User: The target is archaeal 30S ribosomal protein S8: MIMVNTLADALNVIKNAERARQKEVIVSPASKLIQRVLRIFQQHAYIGEFERYDDGRQGKFKVALLGRINQCEALLRLNYKFEQYEELERRLLPAPGLGIIILTTNEGIMTMSEADEKGIGGITLAYVY

The starting antibody Fv, with VH and VL each numbered sequentially: VH: QVQLQESGPGLVKPSETLSLTCTVSGFSVDDYHNHWVRQAPGKGLEWLGVIVDEGITDYNTPFTSRLTISVDTSKNQFSLKLSSVTAADTAVYYCARLDLHSLDHWGQGTLVTVSS VL: EIVLTQSPDFQSVTPKEKVTITCRASQSIRTYLHWYQQKPDQSPKLLIKHASTLESGIPSRFSGSGSGTDFTLTINSLEAEDAATYYCQQSYDMELTFGQGTKLEIK

Advisor: All structures and binding effects here are computed, not observed.

User: The first round is VH Asp30→Glu + VH Leu100→Tyr + VL Ser91→Leu. Asp30 salt-bridges target Lys32, Leu100 grazes target Asn106 and Glu107, and Ser91's backbone hydrogen-bonds to Asn106. Any binding benefit?

Advisor: None. It's a large predicted liability, so the start remains the template. No reliable pose emerges. Bulkier side chains may crowd target Asn106, but no substitution is isolated.

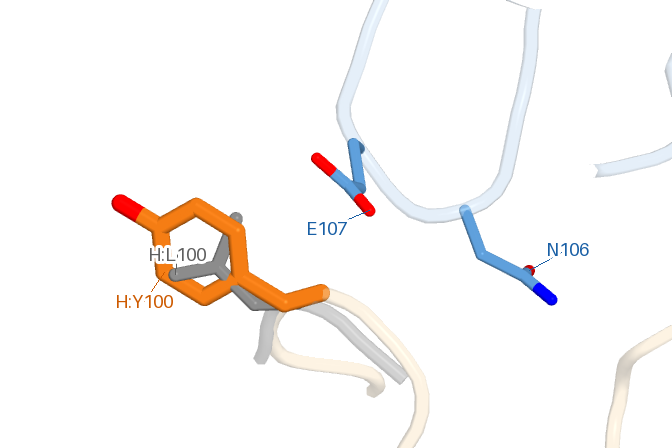
VH Leu100→Tyr overlaid on the template's pose, with the old side chain gray, the new orange, and target Asn106 and Glu107 blue. The close-ups each come from a single predicted structure, whose polar contacts are dashed; a bond that most other predictions lack is treated as absent in the text.

User: Take VH Gly55→Ala + VL Tyr32→Asp. Gly55 has no stable contact, while Tyr32 rests on target Ile120 and hydrogen-bonds to target Lys118's backbone. Is this variant worse at binding than the template?

Advisor: Yes, far worse in prediction. Ala55 only brushes target Arg77, Asp32 loses both contacts, and two VL backbone hydrogen bonds disappear. The tyrosine probably helps seat VL.

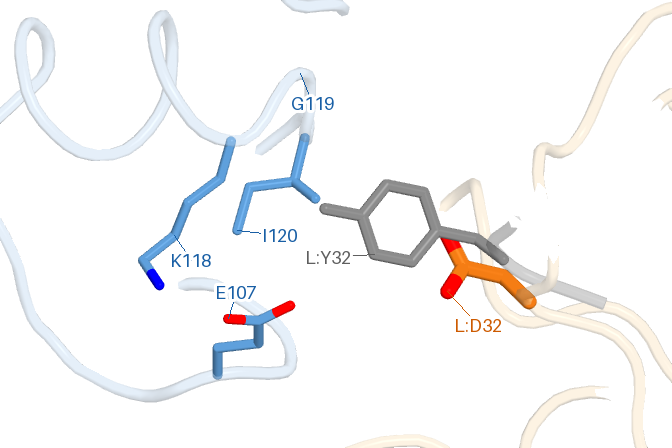
VL Tyr32→Asp beside target Lys118 and Ile120.

User: What happens to affinity with VH Gly55→Arg + VH Asp58→Tyr + VL Arg30→Gln? Asp58 touches target Ile123, and Arg30 contacts target Gly119 and Lys118's backbone.

Advisor: Predicted affinity falls sharply. Without a dependable pose, contacts cannot explain why.

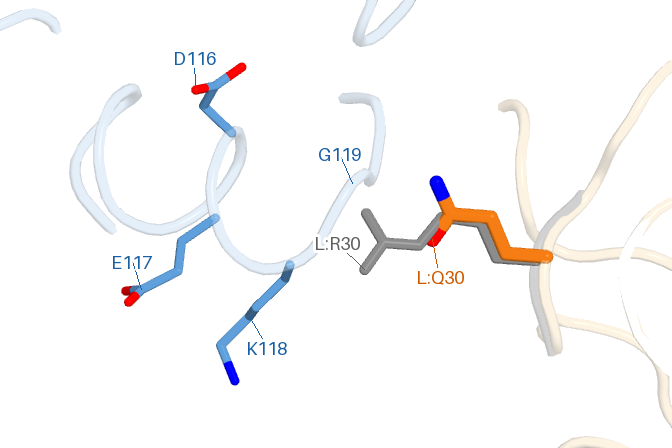
VL Arg30→Gln overlaid on the template's pose near target Lys118 and Gly119.

User: Is binding impaired by VH Asp53→Leu + VL Asp93→Met? On the target, Asp53 salt-bridges Arg36, hydrogen-bonds to Thr104 and touches Leu33 and Ile109. Asp93's backbone bonds to target Asn106.

Advisor: Yes, modelled binding is severely impaired. Met93 adds contact with target Asn79 and Lys81, but Leu53 merely lies against target Lys32, Leu33 and Arg36. Nonpolar packing probably cannot replace Asp53's polar bonds.

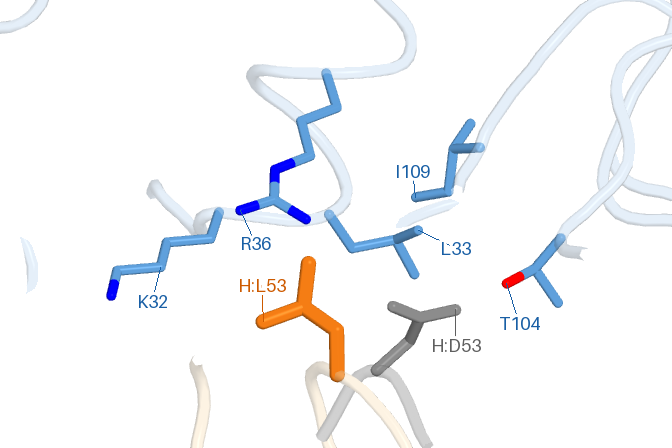
VH Asp53→Leu among target Leu33, Arg36 and Thr104.

User: Rate VH Asp58→Val + VL Ser91→Asn + VL Met94→Val as positive, negative or null for affinity. Asp58 meets target Ile123, Ser91 bonds to target Asn106, and Met94 covers target Thr104, Thr105, Gly122 and Ile123.

Advisor: Strongly negative, as predicted, with no trustworthy pose. Valine may lack methionine's reach, though any of the three could be responsible.

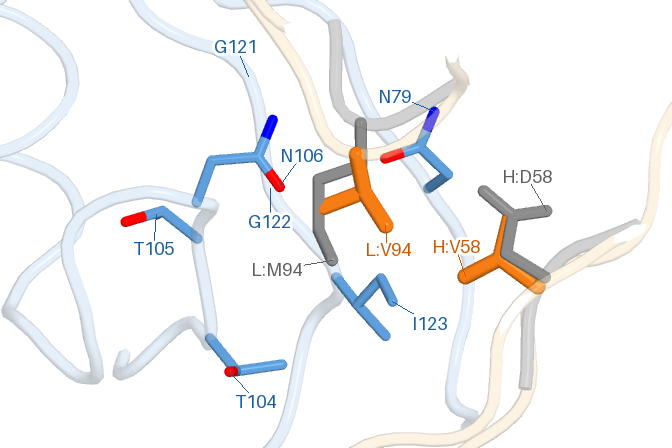
VL Met94→Val + VH Asp58→Val near target Thr104, Gly122 and Ile123.

User: Does binding get worse or better with VH Asp58→Asn + VL Asp93→Glu? These aspartates contact target Ile123 and Asn106, respectively.

Advisor: Worse, the predictions say. Both contacts survive and Glu93 reaches target Lys81, while VL Arg30 leaves target Gly119. These shifts offer no clear explanation.

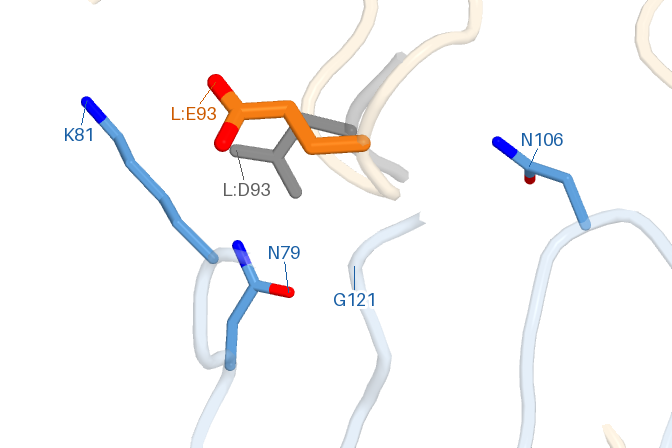
VL Asp93→Glu near target Lys81 and Asn106.

User: Any benefit from VH His33→Asn + VH Leu98→Gly + VL Tyr32→Asn? His33 skims target Thr104 through Asn106, Leu98 leans on Asn106, and Tyr32 holds target Lys118 and Ile120.

Advisor: None. The expected loss is large, and the pose is uncertain. Shrinking three side chains plausibly removes too much packing.

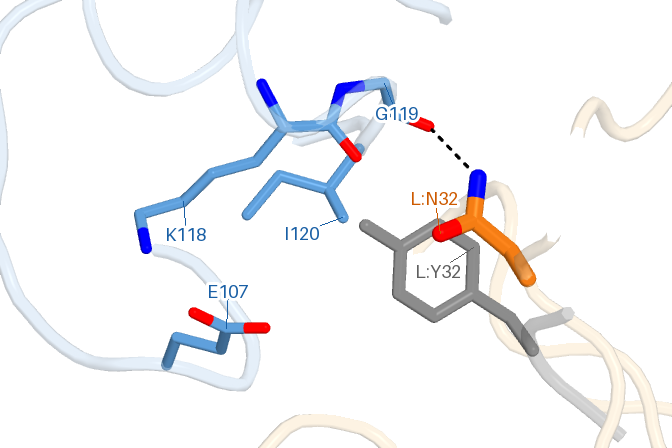
VL Tyr32→Asn beside target Lys118 and Ile120.

User: VH Asp53→Glu + VH Leu98→Gly changes the partners of target Arg36 and Asn106. Is it worse than the template?

Advisor: Yes, computed binding is much worse, and no pose is convincing. The longer acid may fit poorly, or the missing leucine may matter, as both variants lacking it fare badly.

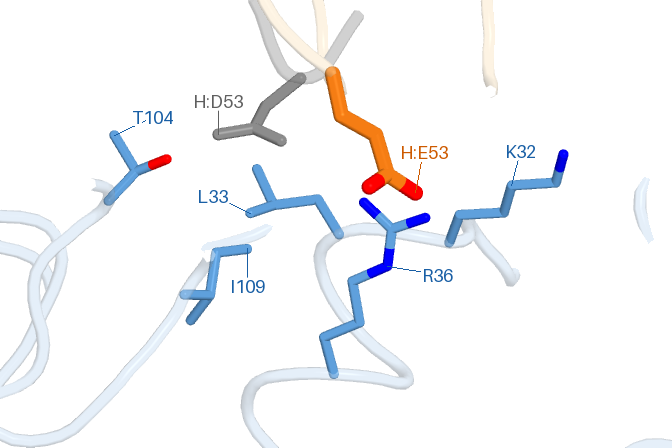
VH Asp53→Glu overlaid on the template's pose near target Arg36 and Thr104.

User: What happens to affinity with VL Tyr32→Met + VL Asp93→His? Tyr32 engages target Lys118 and Ile120, and Asp93's backbone bonds to target Asn106.

Advisor: Predicted affinity falls. Met32 still touches target Ile120 and His93 meets target Lys81, but hydrogen bonds to target Lys118, Asn106 and Gly121 go. Packing alone seems insufficient.

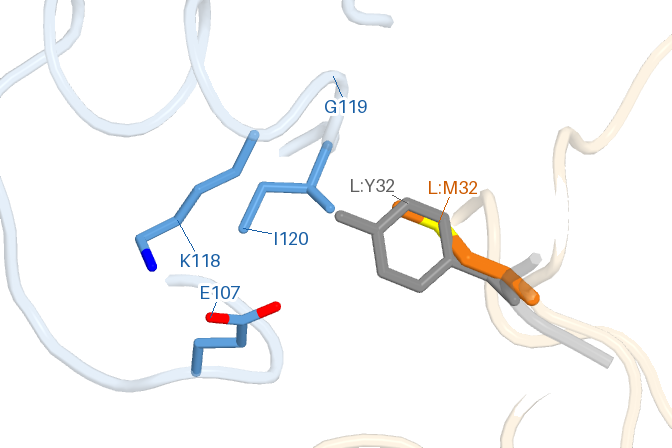
VL Tyr32→Met beside target Lys118 and Ile120.

User: Is binding impaired by VH Gly55→Met + VL Tyr32→His + VL Met94→Tyr? Gly55 has no steady partner, Tyr32 meets target Lys118 and Ile120, and Met94 covers the patch around target Thr105 and Ile123.

Advisor: Yes, impaired in the model. His32 and Tyr94 keep those contacts, and Met55's backbone bonds to target Arg77. The cost may be indirect, since VH Asp53 loses target Thr104 and Ile109, and VH Asp31 loses target Arg36.

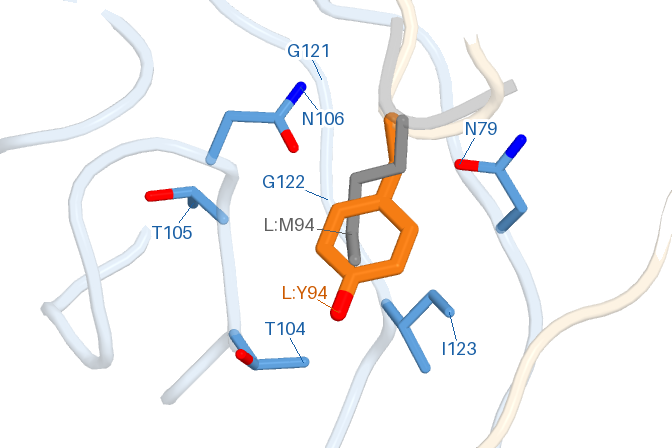
VL Met94→Tyr near target Thr104, Thr105, Gly122 and Ile123.

User: Rate VH Ile56→Val + VL Tyr92→Lys for affinity. Ile56 touches target Arg77 and Ile123. Tyr92 lies against target Phe82 and hydrogen-bonds to target Glu83 and Gly121.

Advisor: Positive in prediction, so this becomes the template. Val56 keeps both contacts. Lys92 retains target Phe82 and Gly121 and salt-bridges Glu83, while VH His101 gains a backbone bond to target Asn106. Charge pairing may help, though valine's share is unresolved.

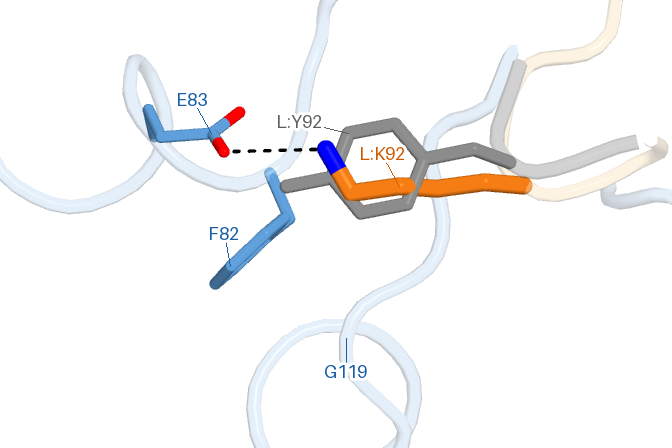
VL Tyr92→Lys beside target Phe82 and Glu83.

User: Is binding worse or better with VL Asp93→Gln + VL Leu96→His? In this template, Asp93 salt-bridges target Lys81, and Leu96 grazes target Asn106.

Advisor: Much worse, as modelled. His96 hydrogen-bonds to target Asn106, and Gln93 still touches Lys81 but cannot form the salt bridge. The lost charge or crowding by histidine could explain it.

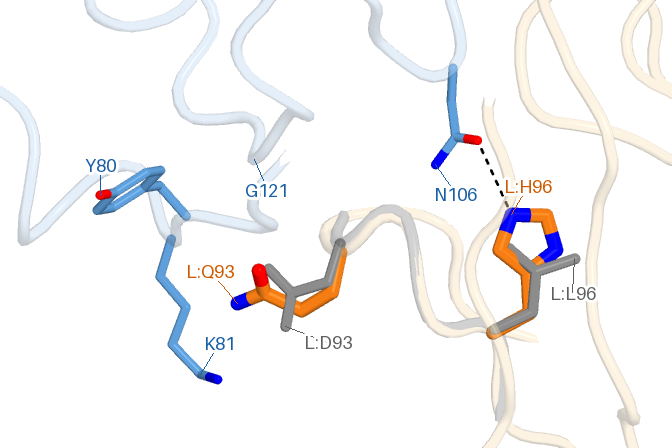
VL Asp93→Gln + VL Leu96→His near target Lys81 and Asn106.

User: Any benefit from VL Ser91→Gly + VL Glu95→Leu + VL Leu96→Arg? Ser91 bonds to target Asn106, Leu96 brushes it, and Glu95 skims target Asn79.

Advisor: None. It's a major predicted liability, with no settled pose. A long, charged arginine may fit badly beside target Asn106, but the effects cannot be separated.

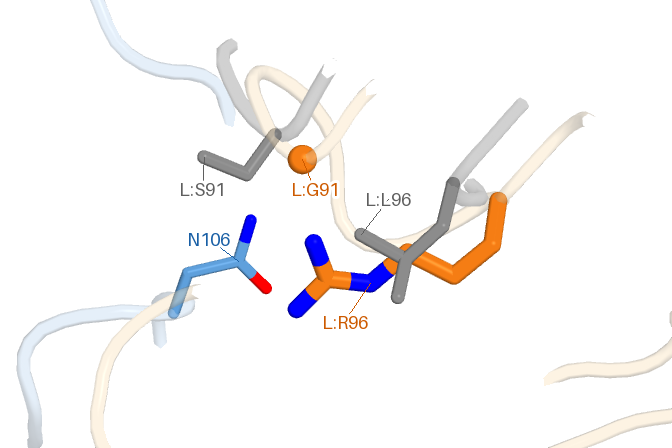
VL Ser91→Gly + VL Leu96→Arg around target Asn106.

User: Take VH His33→Gln + VH His101→Gly + VL Ser91→Gly. His33 skims target Thr104 through Asn106, and His101 contacts target Asn106, Glu107 and Ile120. Both His101 and Ser91 bond to Asn106 through their backbones. Is this variant worse?

Advisor: No, it's predicted to be better and becomes the template. Both glycines keep their backbone bonds, and Gln33 bonds to target Thr105's backbone. VH Asp53 and Glu54 gain hydrogen bonds to target Arg77, Thr6 and Leu7, while VH Asp30 and Asp31 each lose a salt bridge. Less bulk around Asn106 may let the binder settle differently.

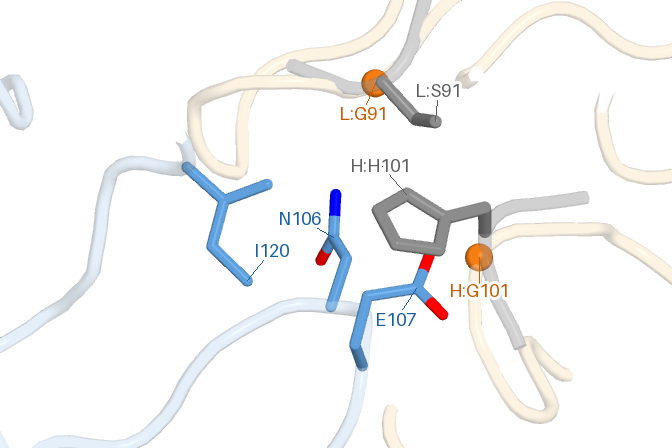
VH His101→Gly + VL Ser91→Gly near target Asn106, Glu107 and Ile120.

User: What happens to affinity with VH Gly55→Phe + VL Tyr32→Val? Gly55 grazes target Met3, and Tyr32 contacts target Glu107, Lys118 and Ile120.

Advisor: Computed affinity falls. Phe55 lies against target Met3 and Val4, but Val32 scarcely reaches the target, and VH Asp53 loses two hydrogen bonds while gaining a salt bridge. The losses apparently outweigh the gains.

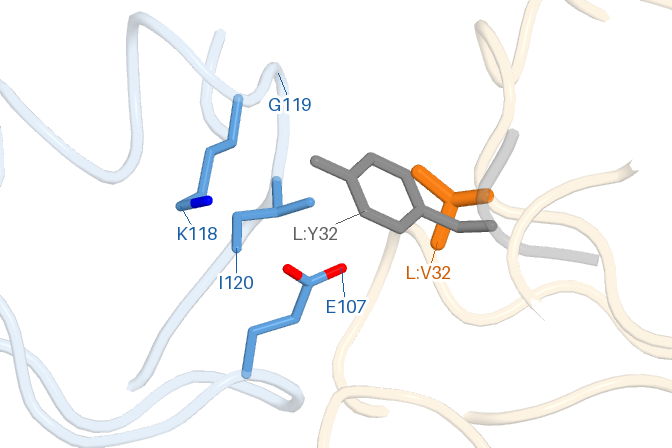
VL Tyr32→Val beside target Glu107, Lys118 and Ile120.

User: Is binding impaired by VH Glu54→Thr + VL Leu96→Ile? On the target, Glu54 touches Asn5 and Leu33, hydrogen-bonds to Thr6 and Leu7, and salt-bridges Arg77. Leu96 brushes target Asn106.

Advisor: Yes, impairment is predicted. Ile96 brushes Asn106 too, but Thr54 holds no stable contact and VH Asp53 loses two hydrogen bonds. Threonine probably lacks the necessary reach and charge.

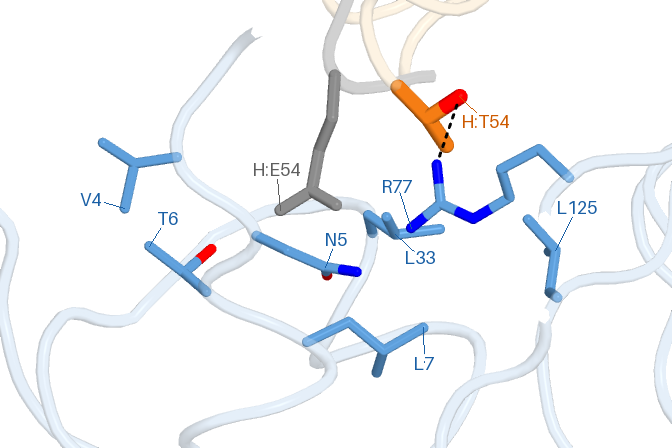
VH Glu54→Thr near target Thr6, Leu7 and Arg77.

User: Rate VH Gln33→His + VH Asp58→Leu for affinity. Gln33 hydrogen-bonds to target Thr105's backbone, and Asp58 to target Asn79.

Advisor: Positive by prediction, and both are carried forward. The restored His33 touches and hydrogen-bonds to target Thr104, while Leu58 rests against target Asn79. Improved packing at either position could account for the gain.

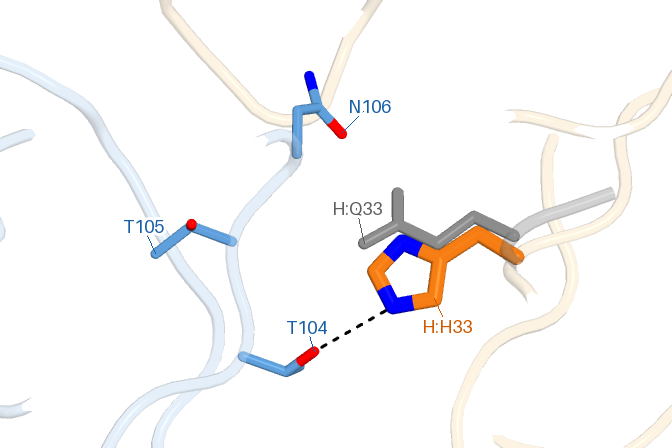
VH Gln33→His beside target Thr104, Thr105 and Asn106.

User: Which design is best overall?

Advisor: This latest template, predicted to bind far better than the start: VH: QVQLQESGPGLVKPSETLSLTCTVSGFSVDDYHNHWVRQAPGKGLEWLGVIVDEGVTLYNTPFTSRLTISVDTSKNQFSLKLSSVTAADTAVYYCARLDLGSLDHWGQGTLVTVSS VL: EIVLTQSPDFQSVTPKEKVTITCRASQSIRTYLHWYQQKPDQSPKLLIKHASTLESGIPSRFSGSGSGTDFTLTINSLEAEDAATYYCQQGKDMELTFGQGTKLEIK

It carries VH Ile56→Val + VH Asp58→Leu + VH His101→Gly + VL Ser91→Gly + VL Tyr92→Lys, and its interface is modelled with confidence.

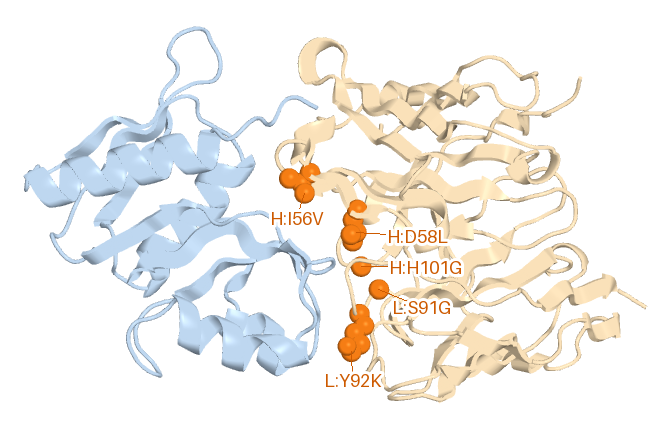
The final complex, target pale blue and binder pale orange, with side chains that differ from the start as orange spheres.

User: What does this target want from a binder?

Advisor: The predictions favor backbone hydrogen bonds to target Asn106 from VH Gly101, VL Gly91 and VL Asp93, with VH Leu98 packed alongside.

In VH, they favor acids at 53 and 54, with aspartate bonding to target Thr104 and glutamate reaching target Thr6, Leu7 and Arg77. His33, Val56 and Leu58 supply nearby packing.

In VL, they favor Tyr32, whose ring and hydroxyl suit target Ile120 and Lys118, flexible Met94 across target Thr105 and Ile123, and acidic Asp93 and Glu95 facing target Lys81. Lys92 lies against target Phe82, though its salt bridge to Glu83 is absent from the final model.

They disfavor replacing VL Tyr32 or Asp93, or VH Asp53, Glu54 or Leu98, and adding bulk around target Asn106. Because every round combines substitutions, these preferences for single positions remain inferences.